# Variants of a minibinder against a PTS sugar transporter subunit IIA

The target, PTS sugar transporter subunit IIA from Mammaliicoccus: MKNDATNVFQKNMILLDSEVKSQDEAISKLIQQAENMDLLSDVDLFRESVNEREKIASTAVGYNIALPHGKSNSVKSPFIGFLQSKKSFKWNEDGDEFVTLIFMIAVPEDDSNNLHLKFISRLSKKLLDEEFREFLTETKSKSEAYKFLNDVINN

The starting design, a 92-residue minibinder: GKGEILSLAKKVAGVAEEVVKKAPQYKGYQDMLAEVANEIANNDKYRKYVLRKFIFVLSSLIYDLRDAKFEKKAIKQFESLFKQLVEADKRS

The site on the target centred on a largely nonpolar surface formed by loop residues T59, V61 and Y63 and a helix running past L117, I120, S124 and L128. Beside it lay the target's polar R53, H69 and K71, and a small hydrophobic patch at I56 and A57. The binder laid helix 3 across this site, supported by helices 2 and 4.

All structures and binding outcomes described here were computed predictions, not measurements. Each round was built on the current lead, the best design to that point, and compared with it.

## Round 1: F56E and S59Q

In binder helix 3, F56 rested against target T59, L67, H69 and I120, while S59 hydrogen-bonded to target R53. With both changed, the design was predicted to bind far worse. It could not be placed reliably on the target. Burying a carboxylate or crowding position 59 could each have been responsible.

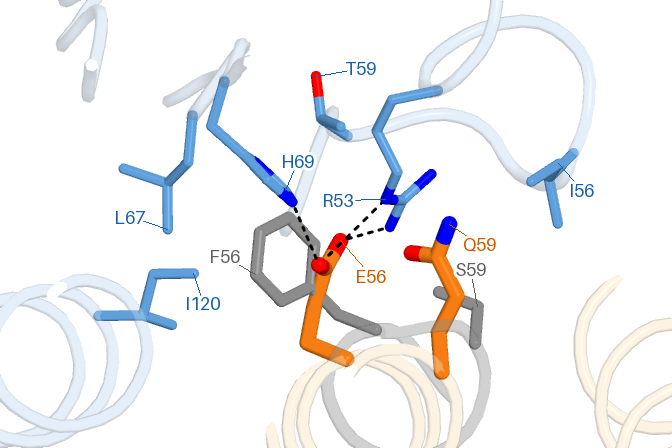
F56E and S59Q near target R53, I56, T59, L67, H69 and I120, with old side chains gray, new ones orange and target residues blue. Only one of the repeated predictions is pictured each time, with dashes for its possible hydrogen bonds; only those that persist from model to model count as bonds in the text.

## Round 2: Y46F and F82Y

The binder's loop residue Y46 lay against target Y63 and L128, and its helix 4 residue F82 against target I56 and A57. Predicted binding was essentially unchanged, so the starting design remained the lead. F46 kept the same partners, while Y82 touched target A57 and hydrogen-bonded to the backbone of target I56. Neither hydroxyl seemed to matter much.

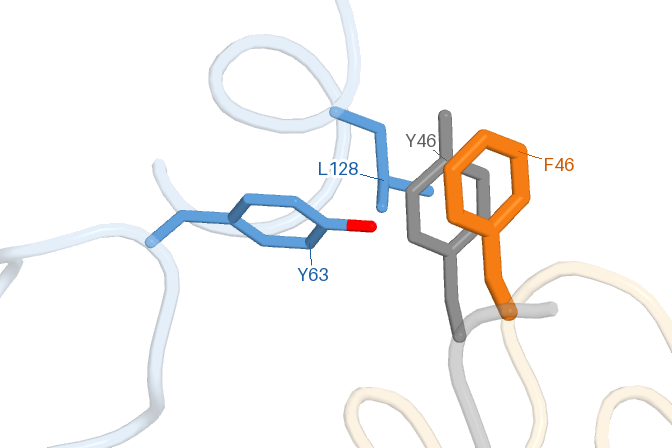
Y46F beside target Y63 and L128.

## Round 3: Y49W and F56K

Y49, in binder helix 3, nestled among target V61, Y63, S124 and L128 and hydrogen-bonded to the S124 backbone. Binder F56 covered the surface around target L67 and I120. The pair of changes gave a poorer predicted binder.

W49 also reached target I65 and L127 but lacked the hydrogen bond, while K56 bonded to target H69 and the L67 backbone. Binder Y46 lost target Y63, and binder K53 its bond to target S124. Either the bulkier ring or a partly buried charge may have outweighed the new contacts.

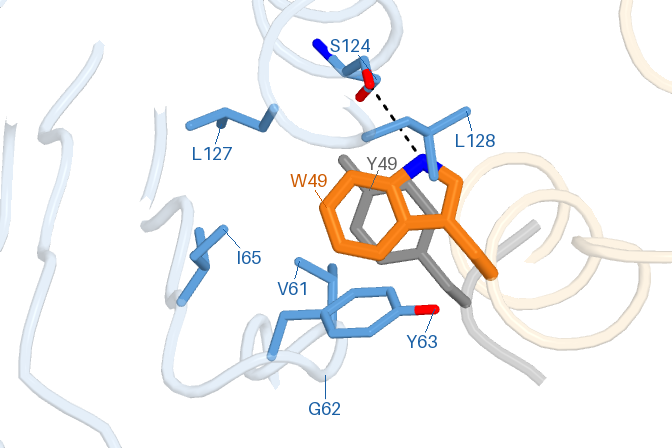
Y49W among target V61, Y63, I65, S124, L127 and L128.

## Round 4: E35S and F56H

E35, in binder helix 2, formed a salt bridge with target K125, and binder F56 counted target H69 among its neighbours. This variant was predicted to bind about as well as the current lead and was not kept. S35 made no lasting contact, whereas H56 stayed against target T59, H69 and I120 and hydrogen-bonded to H69. Both changes may have been mild, or they may have cancelled.

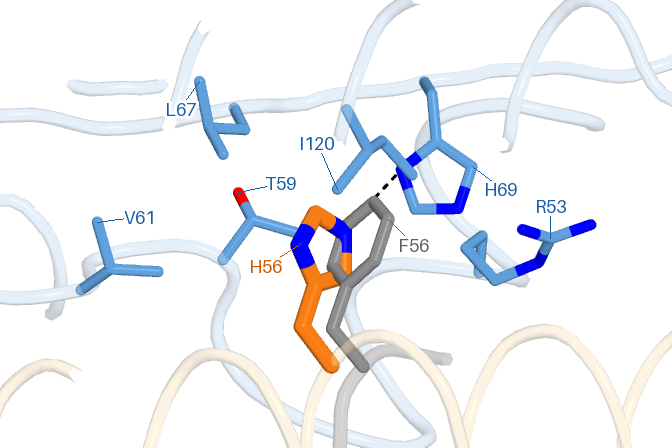
F56H with target T59, L67, H69 and I120.

## Round 5: R52K and S59A

On binder helix 3, R52 lay against target V61 and E97, forming a salt bridge with the latter, and S59 hydrogen-bonded to target R53. The result was a better predicted binder and became the current lead.

K52 preserved the salt bridge and the V61 contact, while A59 only grazed target R53, I56 and A57. Alanine favors a helix and has no hydroxyl to desolvate, which might have repaid the lost hydrogen bond, but the gain could not be assigned to either change.

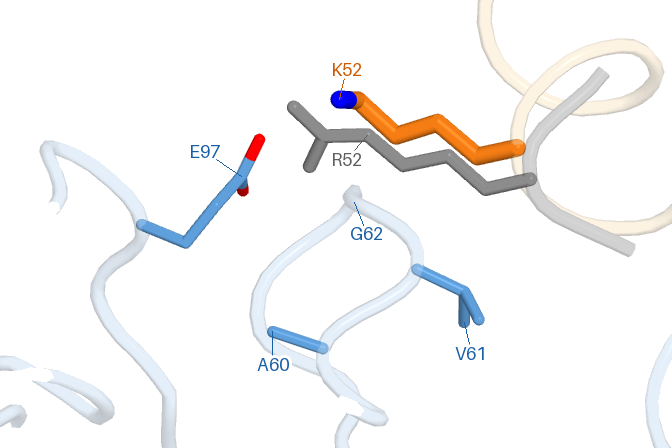
R52K near target V61 and E97.

## Round 6: A59L

The binder's new A59 sat just within reach of target R53, I56 and A57. Leucine there made a far poorer predicted binder, with no dependable bound arrangement. The light contact of alanine probably did not mean there was room for a much larger side chain.

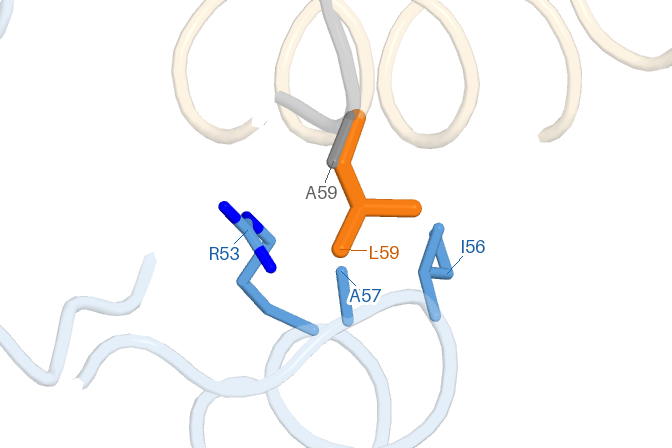
A59L laid onto the earlier design's pose, with target R53, I56 and A57.

## Round 7: Y49M

Binder Y49 spanned target V61, Y63, S124 and L128, with a hydrogen bond to the S124 backbone. The methionine variant was predicted to bind worse. M49 held only target Y63 and L128, although binder K53 now leaned on S124. A flexible thioether apparently could not replace a broad ring tipped with a hydroxyl.

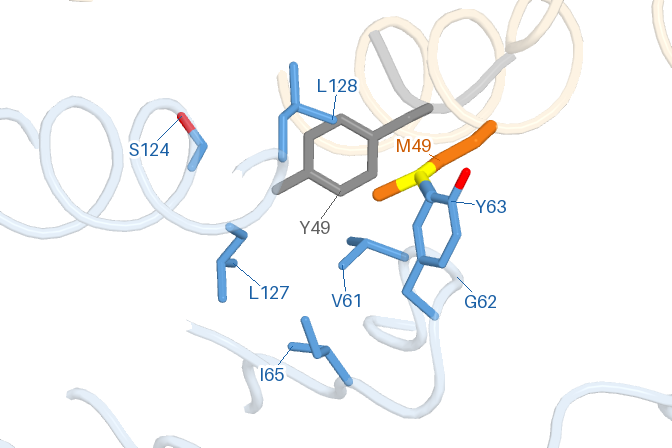
Y49M among target V61, Y63, S124 and L128.

## Round 8: E39D and D64W

E39 in binder helix 2 brushed target K125, and D64 in helix 3 formed a salt bridge with target K71. Together the changes produced a poorer predicted binder. D39 had no steady partner, while W64 lay against target G70, K71 and H116 and hydrogen-bonded to H116. The added packing may not have covered the loss of the charge pair, though E39D could have contributed.

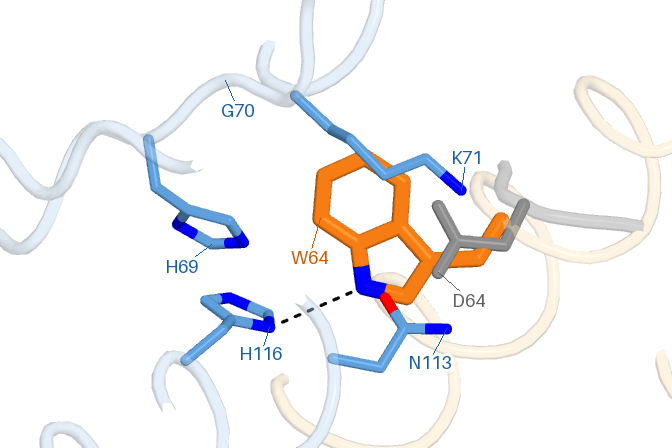
D64W beside target G70, K71 and H116.

## Round 9: Y29M

From binder helix 2, Y29 hydrogen-bonded to target H116 and rested on L117. With methionine, the design was predicted to bind worse. M29 still met L117 but lost the bond to H116, suggesting that the tyrosine offered more than hydrophobic bulk.

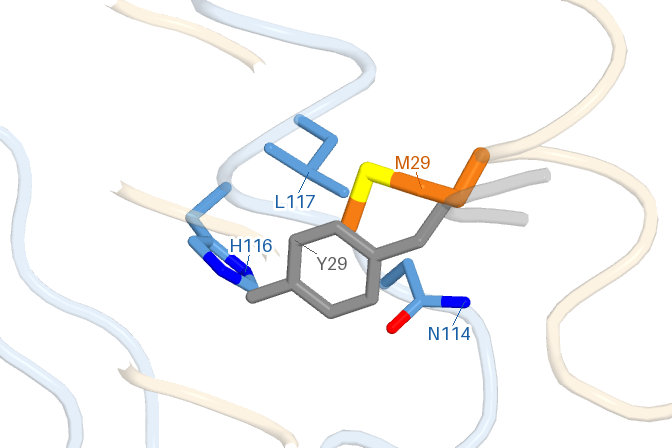
Y29M near target N114, H116 and L117.

## Round 10: E35W and Y49M

Binder E35 paired with target K125, and binder Y49 bridged the target's V61 loop and S124 helix. This combination was a poorer predicted binder. W35 lay along K125 without a salt bridge, and M49 touched only target Y63, while binder K53 picked up a bond to the S124 backbone. Since Y49M had been unfavorable alone, the effect of E35W remained unclear.

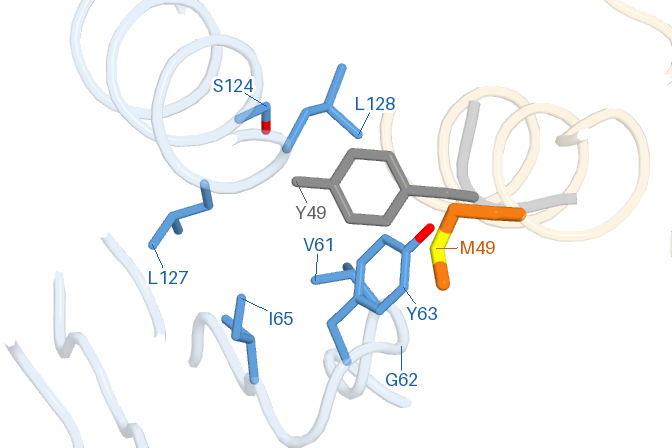
Y49M with target V61, Y63, S124 and L128.

## Round 11: M32N

M32, in binder helix 2, covered L117, I120 and S121 on the target helix. The asparagine variant was predicted to bind worse. N32 merely skimmed L117 and S121, and was probably too short and too polar for this mostly hydrophobic face.

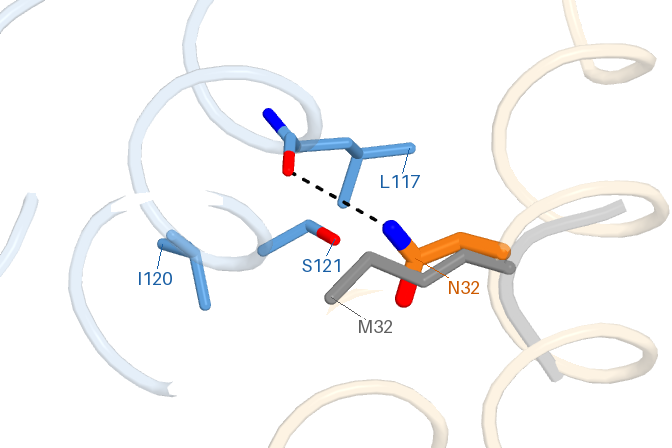
M32N facing target L117, I120 and S121.

## Round 12: F56I

In the current lead, binder F56 contacted target T59, V61, L67, H69 and I120, and its backbone hydrogen-bonded to target R53. Isoleucine gave a far better predicted binder and was carried forward.

The binder's I56 kept the backbone bond but touched only target T59 and V61. Meanwhile binder K53 settled against target S124, and binder A59 against target I56. The reduced contact at position 56 did not itself explain so large a gain. Perhaps removing the ring let helix 3 sit more comfortably.

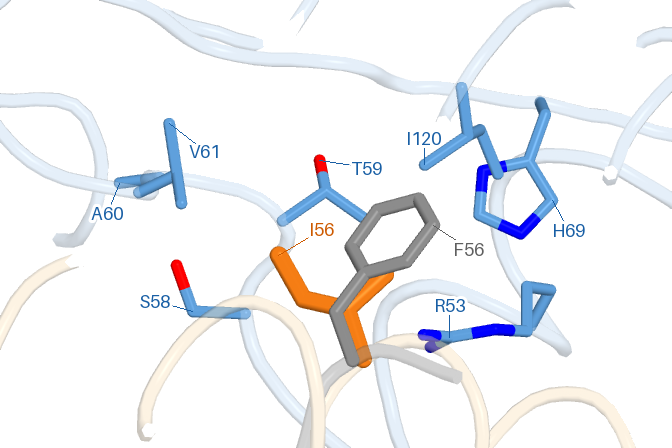
F56I among target R53, T59, V61, H69 and I120.

## Round 13: S60T

S60, in binder helix 3, hydrogen-bonded to target R53 and H69. With threonine the design was predicted to bind far worse, and no trustworthy complex emerged. Threonine retains a hydroxyl, so the likely trouble was its extra methyl group in a confined spot.

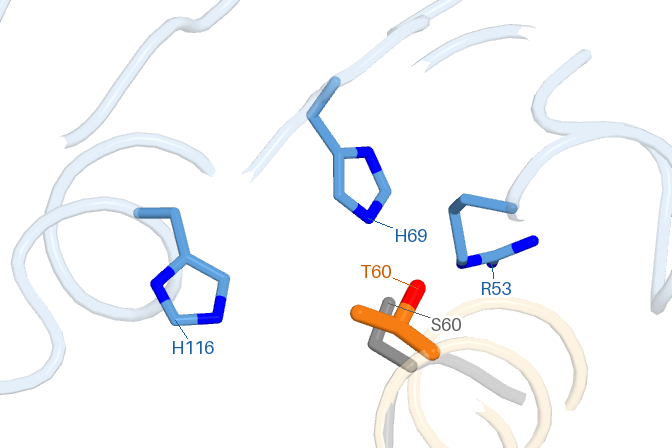
S60T laid onto the earlier design's pose, with target R53, H69 and H116.

## Round 14: Y46D and A59L

Binder Y46 lay on target Y63 and L128, and binder A59 on target I56. Changing both yielded a poorer predicted binder.

D46 kept its neighbours and hydrogen-bonded to target Y63, while L59 pressed against target R53 and I56. However, binder K52 lost its salt bridge, and binder I56 lost its backbone bond and its contact with target V61. Leucine was accommodated here, unlike in round 6, but plausibly by displacing the helix. The share due to Y46D was unresolved.

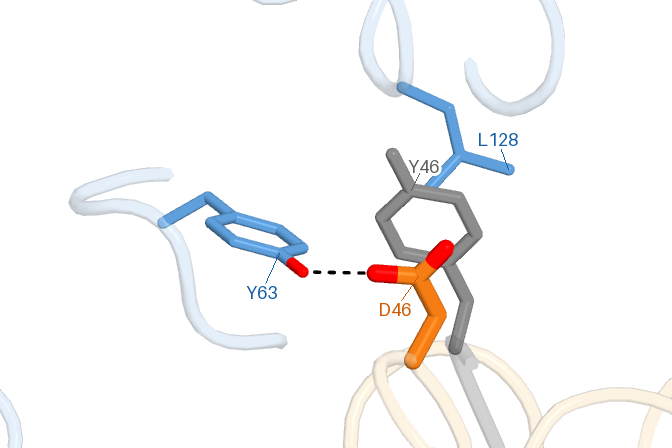
Y46D beside target Y63 and L128.

## Round 15: D67Q

D67, in binder helix 3, placed its negative charge close to target E109. The glutamine variant was predicted to bind better and took over as the current lead. Q67 made no persistent contact with the target, so the benefit most likely came from relieving repulsion.

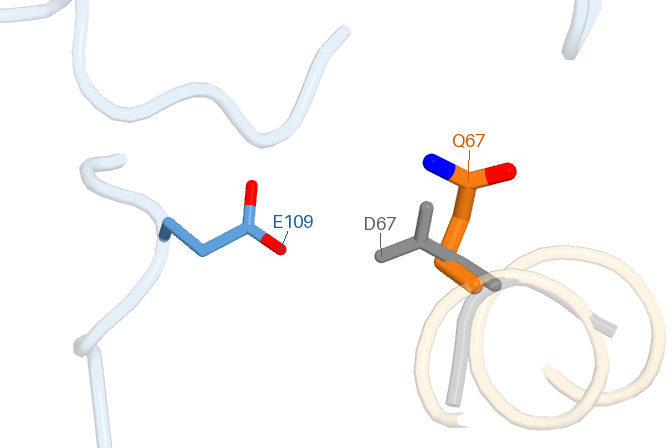
D67Q near target E109.

## Round 16: A59D

The methyl group of binder A59 rested on target I56. Aspartate made the design a poorer predicted binder.

D59 formed a salt bridge with target R53, and other contacts appeared, including a bond from binder S60 to target H116. Yet the binder lost the backbone bond from I56 to target R53, the K52 bridge to target E97 and the M32 contact with target I120. As with leucine, a larger residue seemed to shift the surrounding interface.

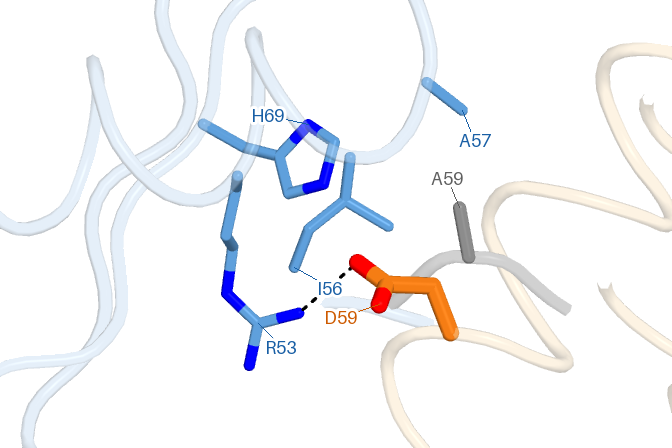
A59D with target R53, I56, A57 and H69.

## Round 17: S60Q

Binder S60 linked target R53 and H69 through hydrogen bonds. The design carrying glutamine was predicted to bind far worse. Q60 still bonded to both and also touched target H116, so the contacts did not account for the drop. Taken with S60T, it suggested that the small size of serine mattered.

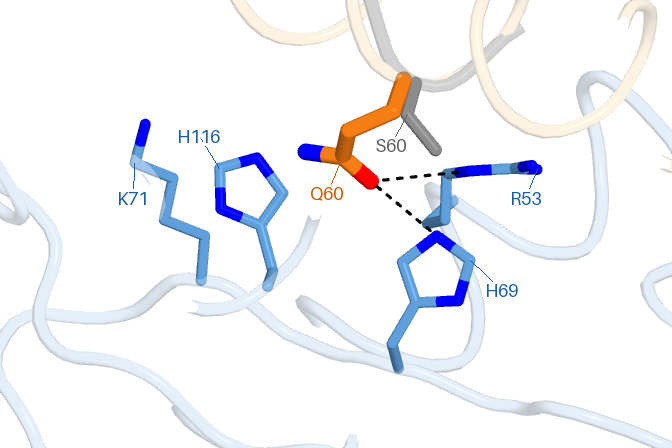
S60Q among target R53, H69, K71 and H116.

## Round 18: K53L and F82L

K53 in binder helix 3 touched and hydrogen-bonded to target S124, while F82 in helix 4 covered target I56 and A57. The two leucines gave a better predicted binder, and both were kept.

L53 stayed against S124 without the hydrogen bond, L82 retained its partners, and binder I62 and R66 closed onto target I56. Removing a positive charge near target K125 may have helped, as may a smaller residue at 82 allowing a closer approach. Neither change was tested alone.

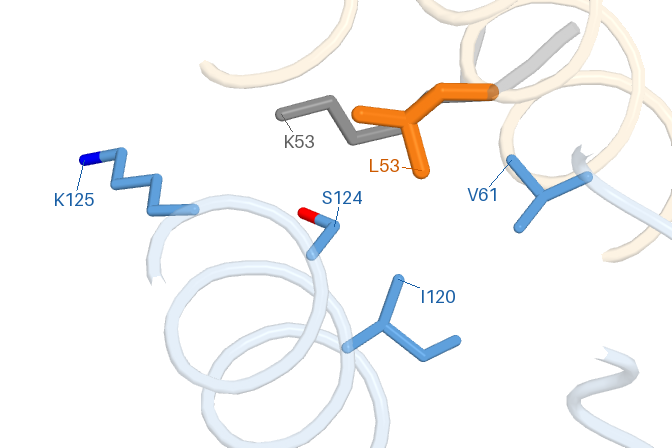
K53L near target V61, I120, S124 and K125.

## The best design: R52K, K53L, F56I, S59A, D67Q and F82L

The lead after round 18 ranked highest in the series. It was predicted to bind far better than the starting design, and its interface was modelled with confidence.

Its sequence: GKGEILSLAKKVAGVAEEVVKKAPQYKGYQDMLAEVANEIANNDKYRKYVLKLFIIVLASLIYDLRQAKFEKKAIKQFESLLKQLVEADKRS

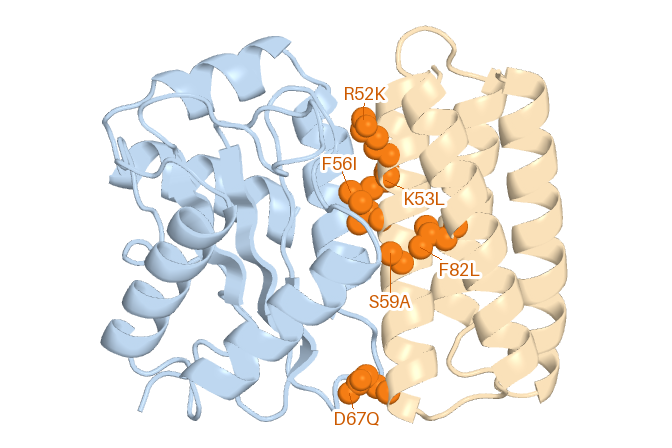
The whole final complex, with the target pale blue, the binder pale orange and the side chains that differ from the start as orange spheres.

## What this target wants from a binder

The predictions favored a closely fitting helix 3. At binder position 56, isoleucine against target T59 and V61 did much better than phenylalanine. Position 59 favored alanine against target I56, and position 60 favored serine between target R53 and H69. Every variant with a larger residue at 59 or 60 was predicted to bind worse, even when it added a salt bridge or kept the hydrogen bonds.

Around this centre, the predictions favored binder tyrosines at 29 and 49, which combined packing with hydrogen bonds to target H116 and the S124 backbone, respectively, and methionine at 32 on the target's hydrophobic helix face. Leucines at binder 53 and 82 were favored as a pair. The best design also kept salt bridges from binder E35, K52 and D64 to target K125, E97 and K71, although no round isolated their worth.

The predictions argued against an acid at binder 67 beside target E109, a short polar residue at 32, methionine in place of Y29 or Y49, and, less certainly, a charge at 56. Above all, they argued against added bulk at binder positions 59 and 60.